An arginine near the start of the target chain sits on a strand at the binding site, among other basic side chains, aromatic rings and hydroxyl groups. The target is RNA 2',3'-cyclic phosphodiesterase from Clostridiaceae, and a 66-residue minibinder meets it mainly through its third helix.

Target sequence: MRVFIAIEFSKDIKDYMYRVQQDLKVSMEKGNFSNVENFHITLRFIGEQSQDKILALKQAVEKTAASGISFKLQTDTIGFFPKGNKKVLWMGITSEKALLEKLFLSLELELEKIGIKREEKPFSPHITLVREAILKEDFTMIKQNTRLENREICVENISLMESTRINGKLTYIPLYVCKIGQ

Starting binder: MVSKEESARLIRELKRKERFMKRRGLYEEAEGYLEFISKNSKSKEVRIEAKNLKEDVQEDMEYILQ

Structure prediction before any mutation:
Amino acid sequence: MRVFIAIEFSKDIKDYMYRVQQDLKVSMEKGNFSNVENFHITLRFIGEQSQDKILALKQAVEKTAASGISFKLQTDTIGFFPKGNKKVLWMGITSEKALLEKLFLSLELELEKIGIKREEKPFSPHITLVREAILKEDFTMIKQNTRLENREICVENISLMESTRINGKLTYIPLYVCKIGQ
Amino acid sequence: MVSKEESARLIRELKRKERFMKRRGLYEEAEGYLEFISKNSKSKEVRIEAKNLKEDVQEDMEYILQ
């Protein structure tokens, strides 16, 4: 199964992100719009793993969560990653980013103990809204015309997620949700 | 018309090629290949699998190339 470790959101935060995504849609020629249920921050993407490895991942998430403290982030502005003639549009985060990075580094240490090599790339937390985007107008104009808020995100859990398909639709299922220690 | 057996064979080949290209760091090439198959294969089952594998490559690229 394909797996990753993530921070999930409450319904009200997902509804806000969905509203922003729908506002962006009027300025898109084409795009693959993420399902509102799929909005998340990835801490670590792992990829294909056997079922017997899933127990080890669950334990790594448990240990990371037990040694952590809960904190708050805020939604920030929108940005993109260029990808050929298309873009990946995302929402950023702000506020307690140093605590988020500390959580990421703690997770990487626990993953290394179970044989998962440390991530070499800088941690770049984001919330993917649209893949394969082709814009009708310049991104700077789209950003200026999009109503954005600083909504509070309570980081209280770490989830082990499966990336799968249900009825042909990309679906992220929590396999295990672990509360962060205080 | 593509038989069930031929669709299954084509899907195995598709998965093998996807893995081969990803091992060589050819993520953009894998994505383009899978998009082509998802639009042009005569088998509905092969088109669906190619679309799913393309989406998997896009997830991989987001965390490898970004």
């Amino acid at each position: 199964m394909r797996v990753f470790i993530a921070i999930e959101f409450s319904k009200d935060i997902k509804d806000y992100m969905y509203r922003v995504q729908q506002d962006l849609k009027v300025s898109m020629e084409k795009g693959n719009f993420s399902n509102v249920e799929n909005f998340h921050i990835t801490l670590r993407f792992i990829g294909e793993q056997s079922q017997d490895k899933i127990l080890a991942l669950k334990q790594a998430v448990e240990k990371t969560a037990a040694s952590g403290i809960s904190f708050k982030l805020q939604t920030d502005t929108i940005g993109f990653f260029p990808k050929g003639n298309k873009k990946v549009l995302w929402m950023g985060i702000t506020s307690e980013k140093a605590l988020l990075e500390k959580l990421f580094l703690s997770l990487e240490l626990e993953l290394e103990k179970i044989g998962i090599k440390r991530e070499e790339k800088p941690f770049s937390p984001h919330i993917t809204l649209v893949r394969e985007a082709i814009l009708k107008e310049d991104f700077t104009m789209i950003k200026q015309n999009t109503r954005l808020e600083n909504r509070e995100i309570c980081v209280e859990n770490i989830s082990l997620m499966e990336s799968t398909r249900i009825n042909g639709k990309l679906t992220y299922i929590p396999l295990y949700v672990c509360k962060i220690g205080q | 018309m593509v038989s069930k057996e031929e669709s299954a064979r084509l899907i195995r080949e598709l998965k093998r090629k996807e893995r081969f290209m990803k091992r060589r760091g050819l993520y953009e090439e894998a994505e383009g290949y899978l998009e082509f198959i998802s639009k042009n294969s005569k088998s509905k089952e092969v088109r669906i699998e190619a679309k799913n594998l393309k989406e998997d490559v896009q997830e991989d690229m987001e965390y490898i190339l970004q």

All structures and outcomes here come from computation, not experiment. Each mutant is built from and compared with the reference, meaning the best design so far.

## Positions 56, 60 and 62

Binder D56 forms salt bridges with target R2 and R165, D60 with R2, and E62 with R131. E62 also hydrogen-bonds to target H126 and T128. Should D56L, D60V and E62R go into affinity maturation?

No; predicted binding falls sharply, and no reliable pose emerges. Removing three acids and adding an arginine probably suits this basic surface poorly.

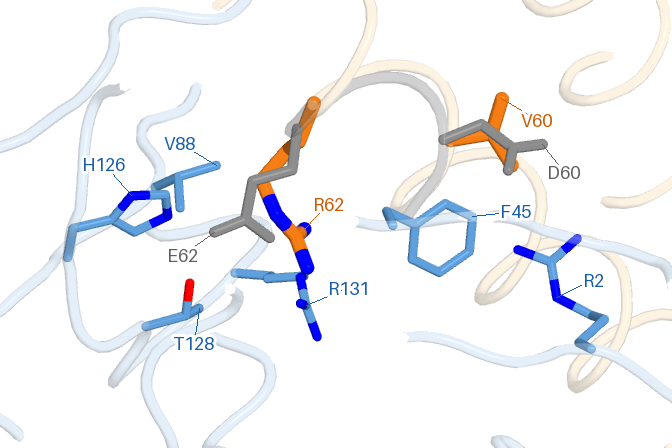
E62R and D60V are overlaid on the reference pose, with old side chains gray, new ones orange, and target residues including R2 and R131 blue. These views use one predicted model apiece and draw its polar contacts as dashes; the description keeps to bonds found in a majority of the models.

## Positions 55 and 59

Binder E55 pairs with target R165, while E59 pairs with target R2, rests on F45 and hydrogen-bonds to S163 and Y172. Do E55M and E59L weaken or strengthen the grip?

They greatly weaken the predicted grip, leaving the binder's placement uncertain. A likely reason is that neither greasy side chain can replace those polar bonds.

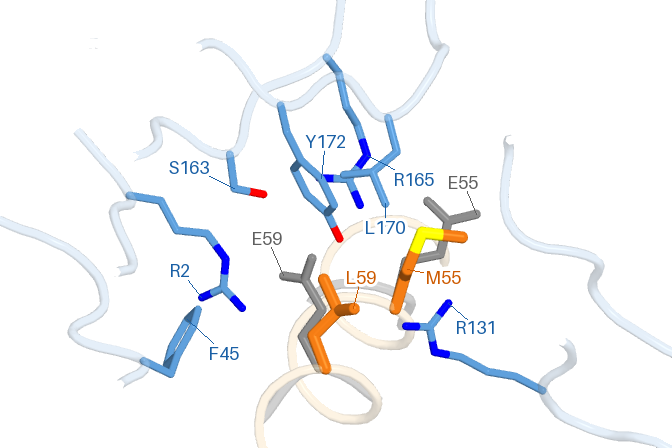
E59L and E55M are shown with target R2, F45 and R165.

## Positions 58, 59 and 65

Binder Q58 hydrogen-bonds to target E132, E59 pairs with target R2, and L65 grazes target K121. True or false: would Q58E, E59W and L65A cost some binding?

False; predicted binding is about the same, and the reference stays. W59 lies against target F4, F45, R131 and Y172, keeping a hydrogen bond to Y172. That packing may offset the lost salt bridge and E58's like charge beside target E132.

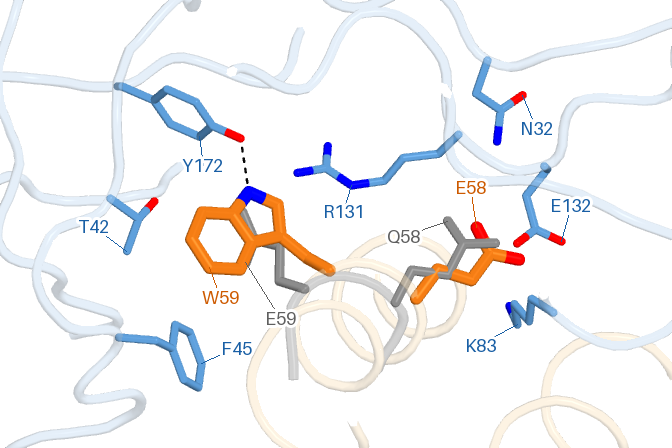
E59W and Q58E are shown with target F45, E132 and Y172.

## Positions 22 and 52

Binder K22 lies near the similarly charged target R2, and N52 meets target R165 through packing and a backbone hydrogen bond. Do K22Q and N52E render the binder less effective?

Yes, far less in the prediction, which yields no dependable pose. Both swaps look favorable by charge, so the contacts do not explain this.

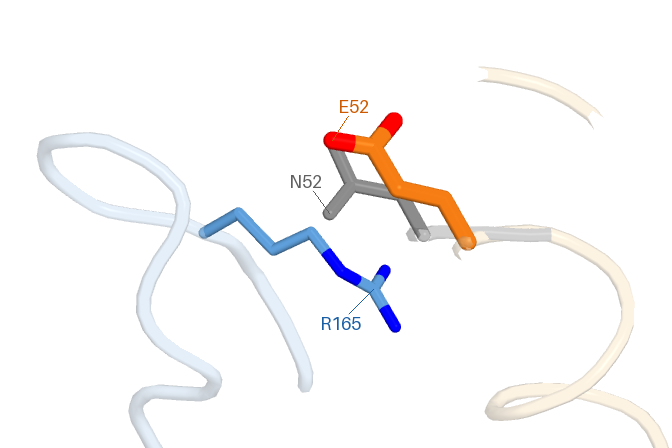
N52E is shown with target R165.

## Positions 55, 60 and 63

Binder E55 and D60 pair with target R165 and R2, respectively. Y63 nestles against target T42, F45 and H126, hydrogen-bonding to T42. Are E55R, D60L and Y63A likely to reinforce the interaction?

No, it is predicted to be badly undermined, with no settled placement. Lost salt bridges and the missing ring could both contribute.

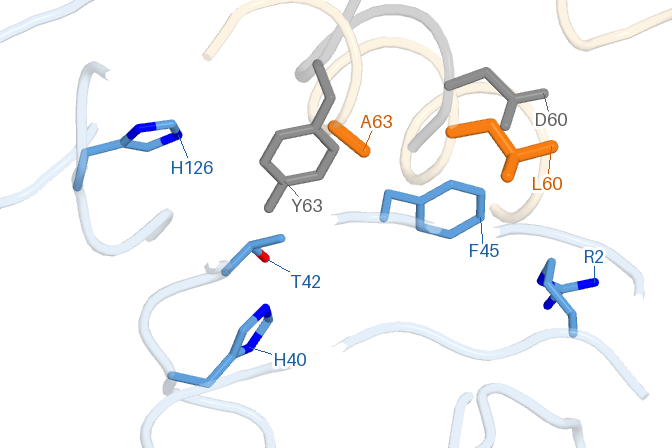
Y63A and D60L are shown with target R2, T42, F45 and H126.

## Positions 64 and 66

Binder I64 and Q66 only brush target K121. What do I64V and Q66H do to binding?

They enhance predicted binding, and this mutant becomes the reference. V64 still skims K121, while H66, just past the helix, settles against target F81. This added ring contact may explain the gain, though neither swap is tested alone.

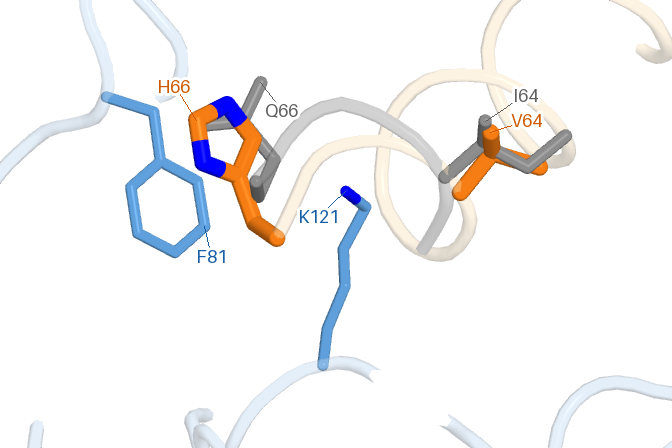
Q66H and I64V are shown with target F81 and K121.

## Positions 56, 58 and 62

Binder D56 bridges target R2 and R165, Q58 bonds to target E132, and E62 engages target H126, T128 and R131. Should D56Q, Q58H and E62R be carried forward?

No; computed binding is far worse, without a trustworthy pose. Arginine at 62 plausibly repels target R131, compounding the loss of two acids.

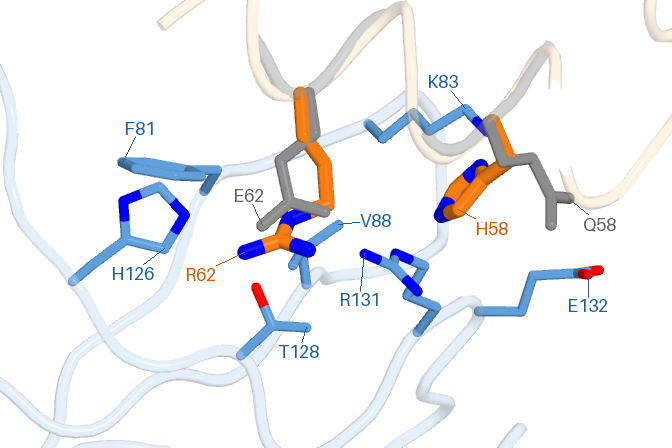
E62R and Q58H are overlaid on the reference pose with target H126, R131 and E132.

## Positions 52 and 56

Binder N52 hydrogen-bonds to target R165, and D56 pairs with both that arginine and target R2. Do N52S and D56E loosen or tighten the hold?

They loosen the predicted hold severely, and the pose becomes uncertain. Since charge is preserved, side-chain length and geometry may matter here.

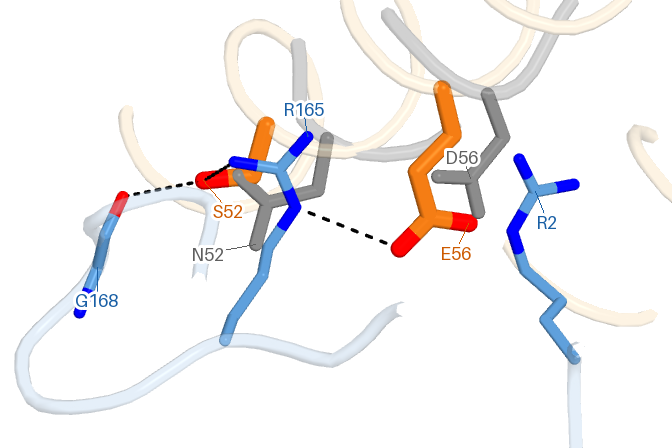
D56E and N52S are shown with target R2 and R165.

## Positions 28, 31 and 58

On the binder's second helix, E28 has no lasting contact and E31 pairs with target K83. On the third, Q58 bonds to target E132. Is it true that E28Y, E31D and Q58D would cost binding?

No; predicted binding improves, making this the new reference. Y28 leans on target K83, D31 keeps that salt bridge, and D58 adds another. Surrounding the lysine seems to outweigh placing both aspartates near the negative target E132.

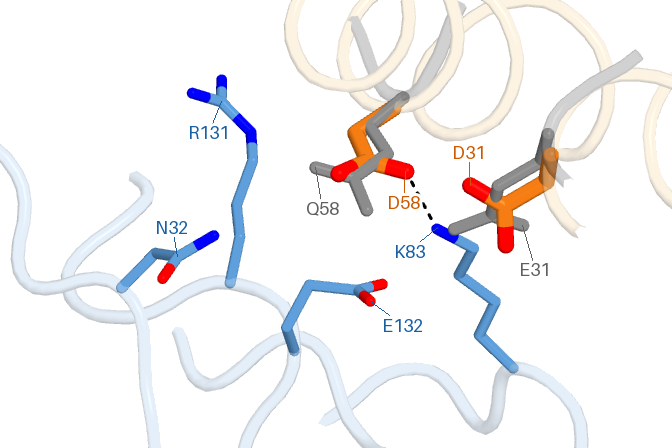
Q58D and E31D are shown with target K83 and E132.

## Positions 56 and 59

Binder D56 and E59 both pair with target R2, and E59 also touches target F45, L170 and Y172. Do D56W and E59Q make the binder less effective?

Yes, it is predicted to be less effective. W56 retains the packing and backbone hydrogen bond with R2, and Q59 hydrogen-bonds to target R2 and S163. These neutral contacts apparently fall short of the lost salt bridges and packing.

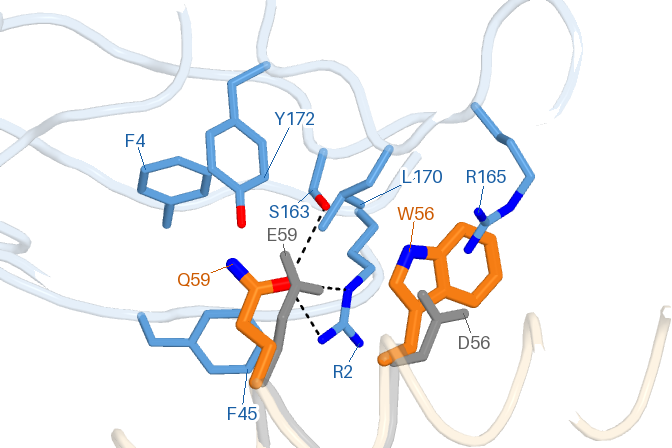
E59Q and D56W are shown with target R2, F45, S163 and R165.

## Positions 52, 54 and 61

Binder N52 bonds to target R165, K54 pairs with target E132, and M61 rests against target K83. Would N52E, K54S and M61D reinforce the interaction?

No, the modelled interaction suffers greatly, and no clear pose remains. Extra negative charge seems a poor substitute for specific contacts.

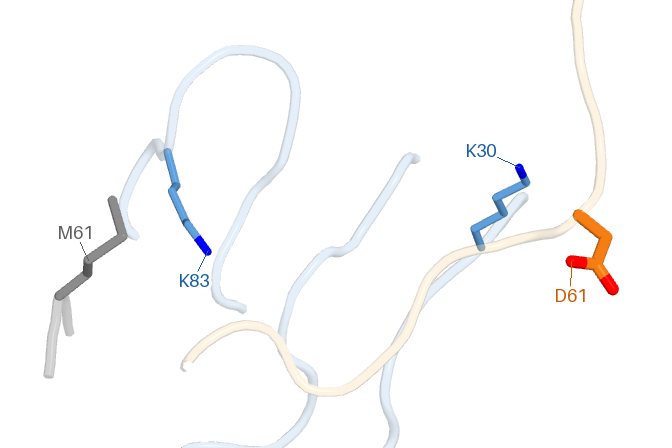
M61D is overlaid on the reference pose with target K30 and K83.

## Positions 54 and 60

Binder K54 pairs with target E132 near the positive K83 and K86, while D60 pairs with target R2. How do K54Y and D60I affect binding?

They strongly impair predicted binding. Y54 hydrogen-bonds to target E132, and I60 touches target R2 and F45, but both salt bridges vanish. Binder N52 and D56 also lose hydrogen bonds to the target arginines, suggesting a wider disturbance.

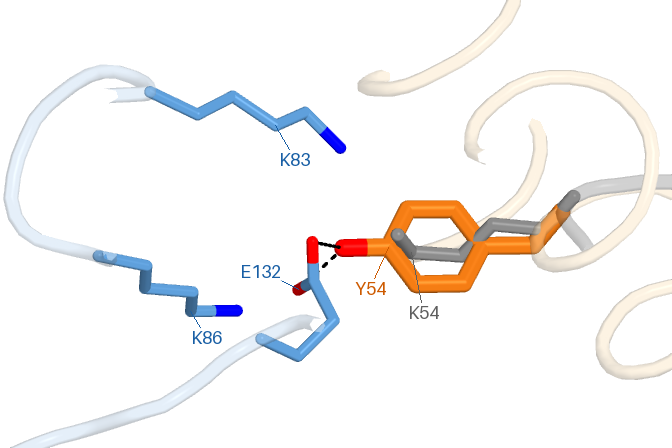
K54Y is shown with target K83, K86 and E132.

## Positions 59 and 62

Binder E59 and E62 form salt bridges with target R2 and R131, respectively. Do E59Q and E62H belong in affinity maturation?

No; expected binding drops steeply. Q59 hydrogen-bonds to target R2 and Y172, and H62 contacts target F81 and H126. These probably cannot repay the loss of both salt bridges and the bond to target T128.

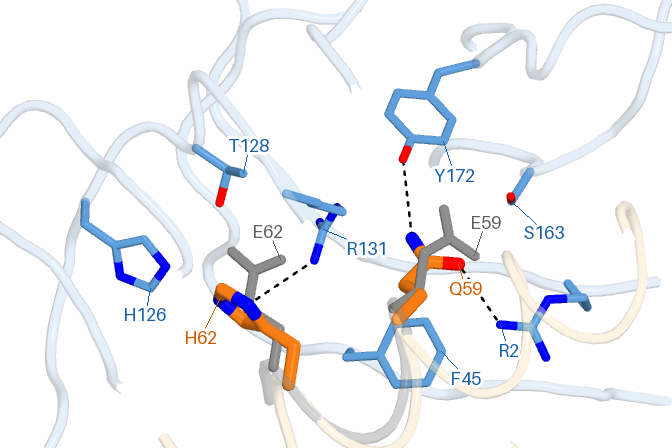
E59Q and E62H are shown with target R2, H126, T128 and R131.

## Positions 54 and 56

Binder K54 pairs with target E132, and D56 with target R2 and R165. Do K54M and D56Q weaken or strengthen the grip?

They weaken the predicted grip. M54 makes no stable contact, while Q56 keeps the packing and backbone hydrogen bond with R2. The missing charge pairs are the likely cost.

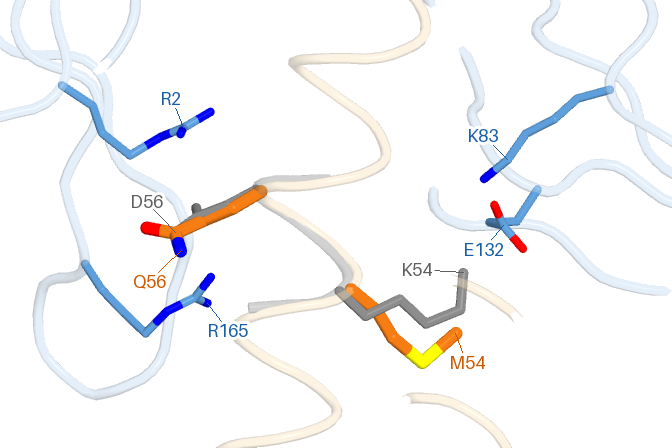
D56Q and K54M are shown with target R2, E132 and R165.

## Positions 54, 59 and 60

Binder K54 pairs with target E132, while E59 and D60 share target R2. True or false: would K54N, E59Q and D60A sacrifice binding?

True, much predicted binding is lost. N54 finds no steady partner, Q59 hydrogen-bonds to target R2 and S163, and A60 touches target F45. Too little negative charge may remain around R2.

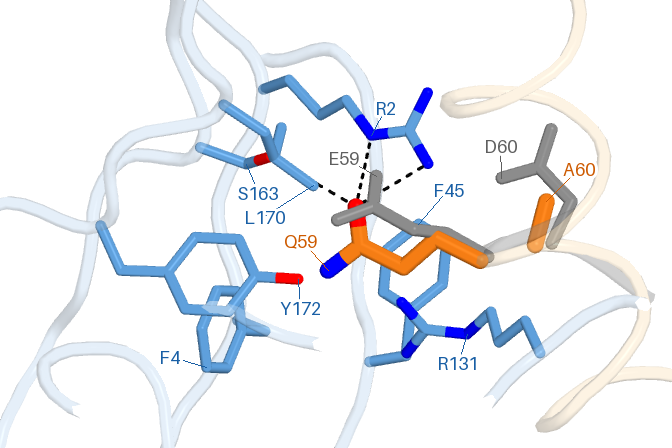
E59Q and D60A are shown with target R2, F45 and S163.

## Positions 28, 31 and 59

Binder Y28 and D31 engage target K83, and E59 pairs with target R2. Do Y28H, D31E and E59K leave the binder less effective?

Yes, far less by prediction. H28 loses touch with K83, although E31 keeps the salt bridge. K59 bonds to target Y172 but gives up R2 and lies against target R131, where repulsion probably adds to the damage.

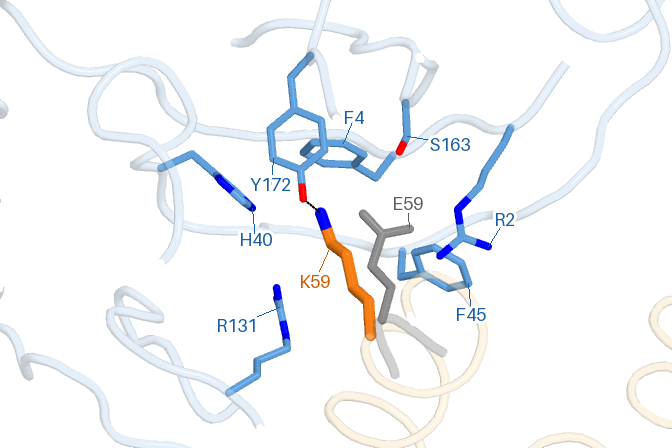
E59K is shown with target R2, R131 and Y172.

## What does this target want?

The best design carries E28Y, E31D, Q58D, I64V and Q66H. It is predicted to bind far better than the start, with a confidently modelled interface.

Final binder: MVSKEESARLIRELKRKERFMKRRGLYYEADGYLEFISKNSKSKEVRIEAKNLKEDVDEDMEYVLH

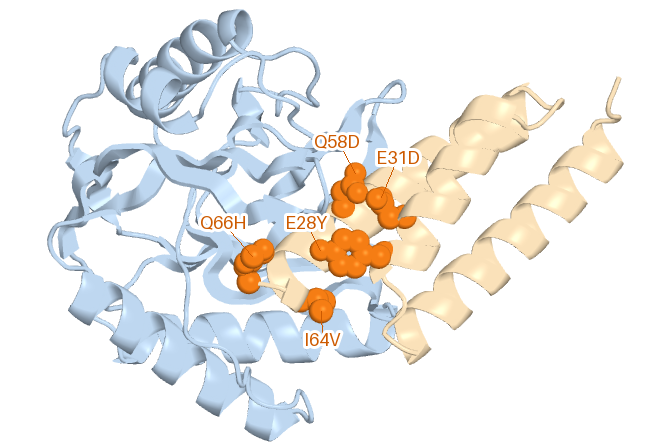
The whole final complex shows the target in pale blue and the binder in pale orange, with side chains changed from the start as orange spheres.

The predictions favor an acidic face on the binder's third helix: E55, D56, E59 and D60 toward target R2 and R165, and E62 toward target H126, T128 and R131. They also favor keeping binder N52 beside target R165, M61 against target K83, and the Y63 ring on target T42 and F45. Position 59 has some latitude, since a mutant with a broadly packing tryptophan there holds level.

The predicted gains come around this core, from mutants that place a ring at 66 against target F81, or tyrosine at 28 and aspartates at 31 and 58 around target K83.

The predictions disfavor hydrophobic replacements for binder D60, positive side chains at 55, 59 or 62, and giving up N52, K54 or D56. Added acids or added packing alone guarantee nothing. Because every mutant combines swaps, these preferences for individual positions remain inferences.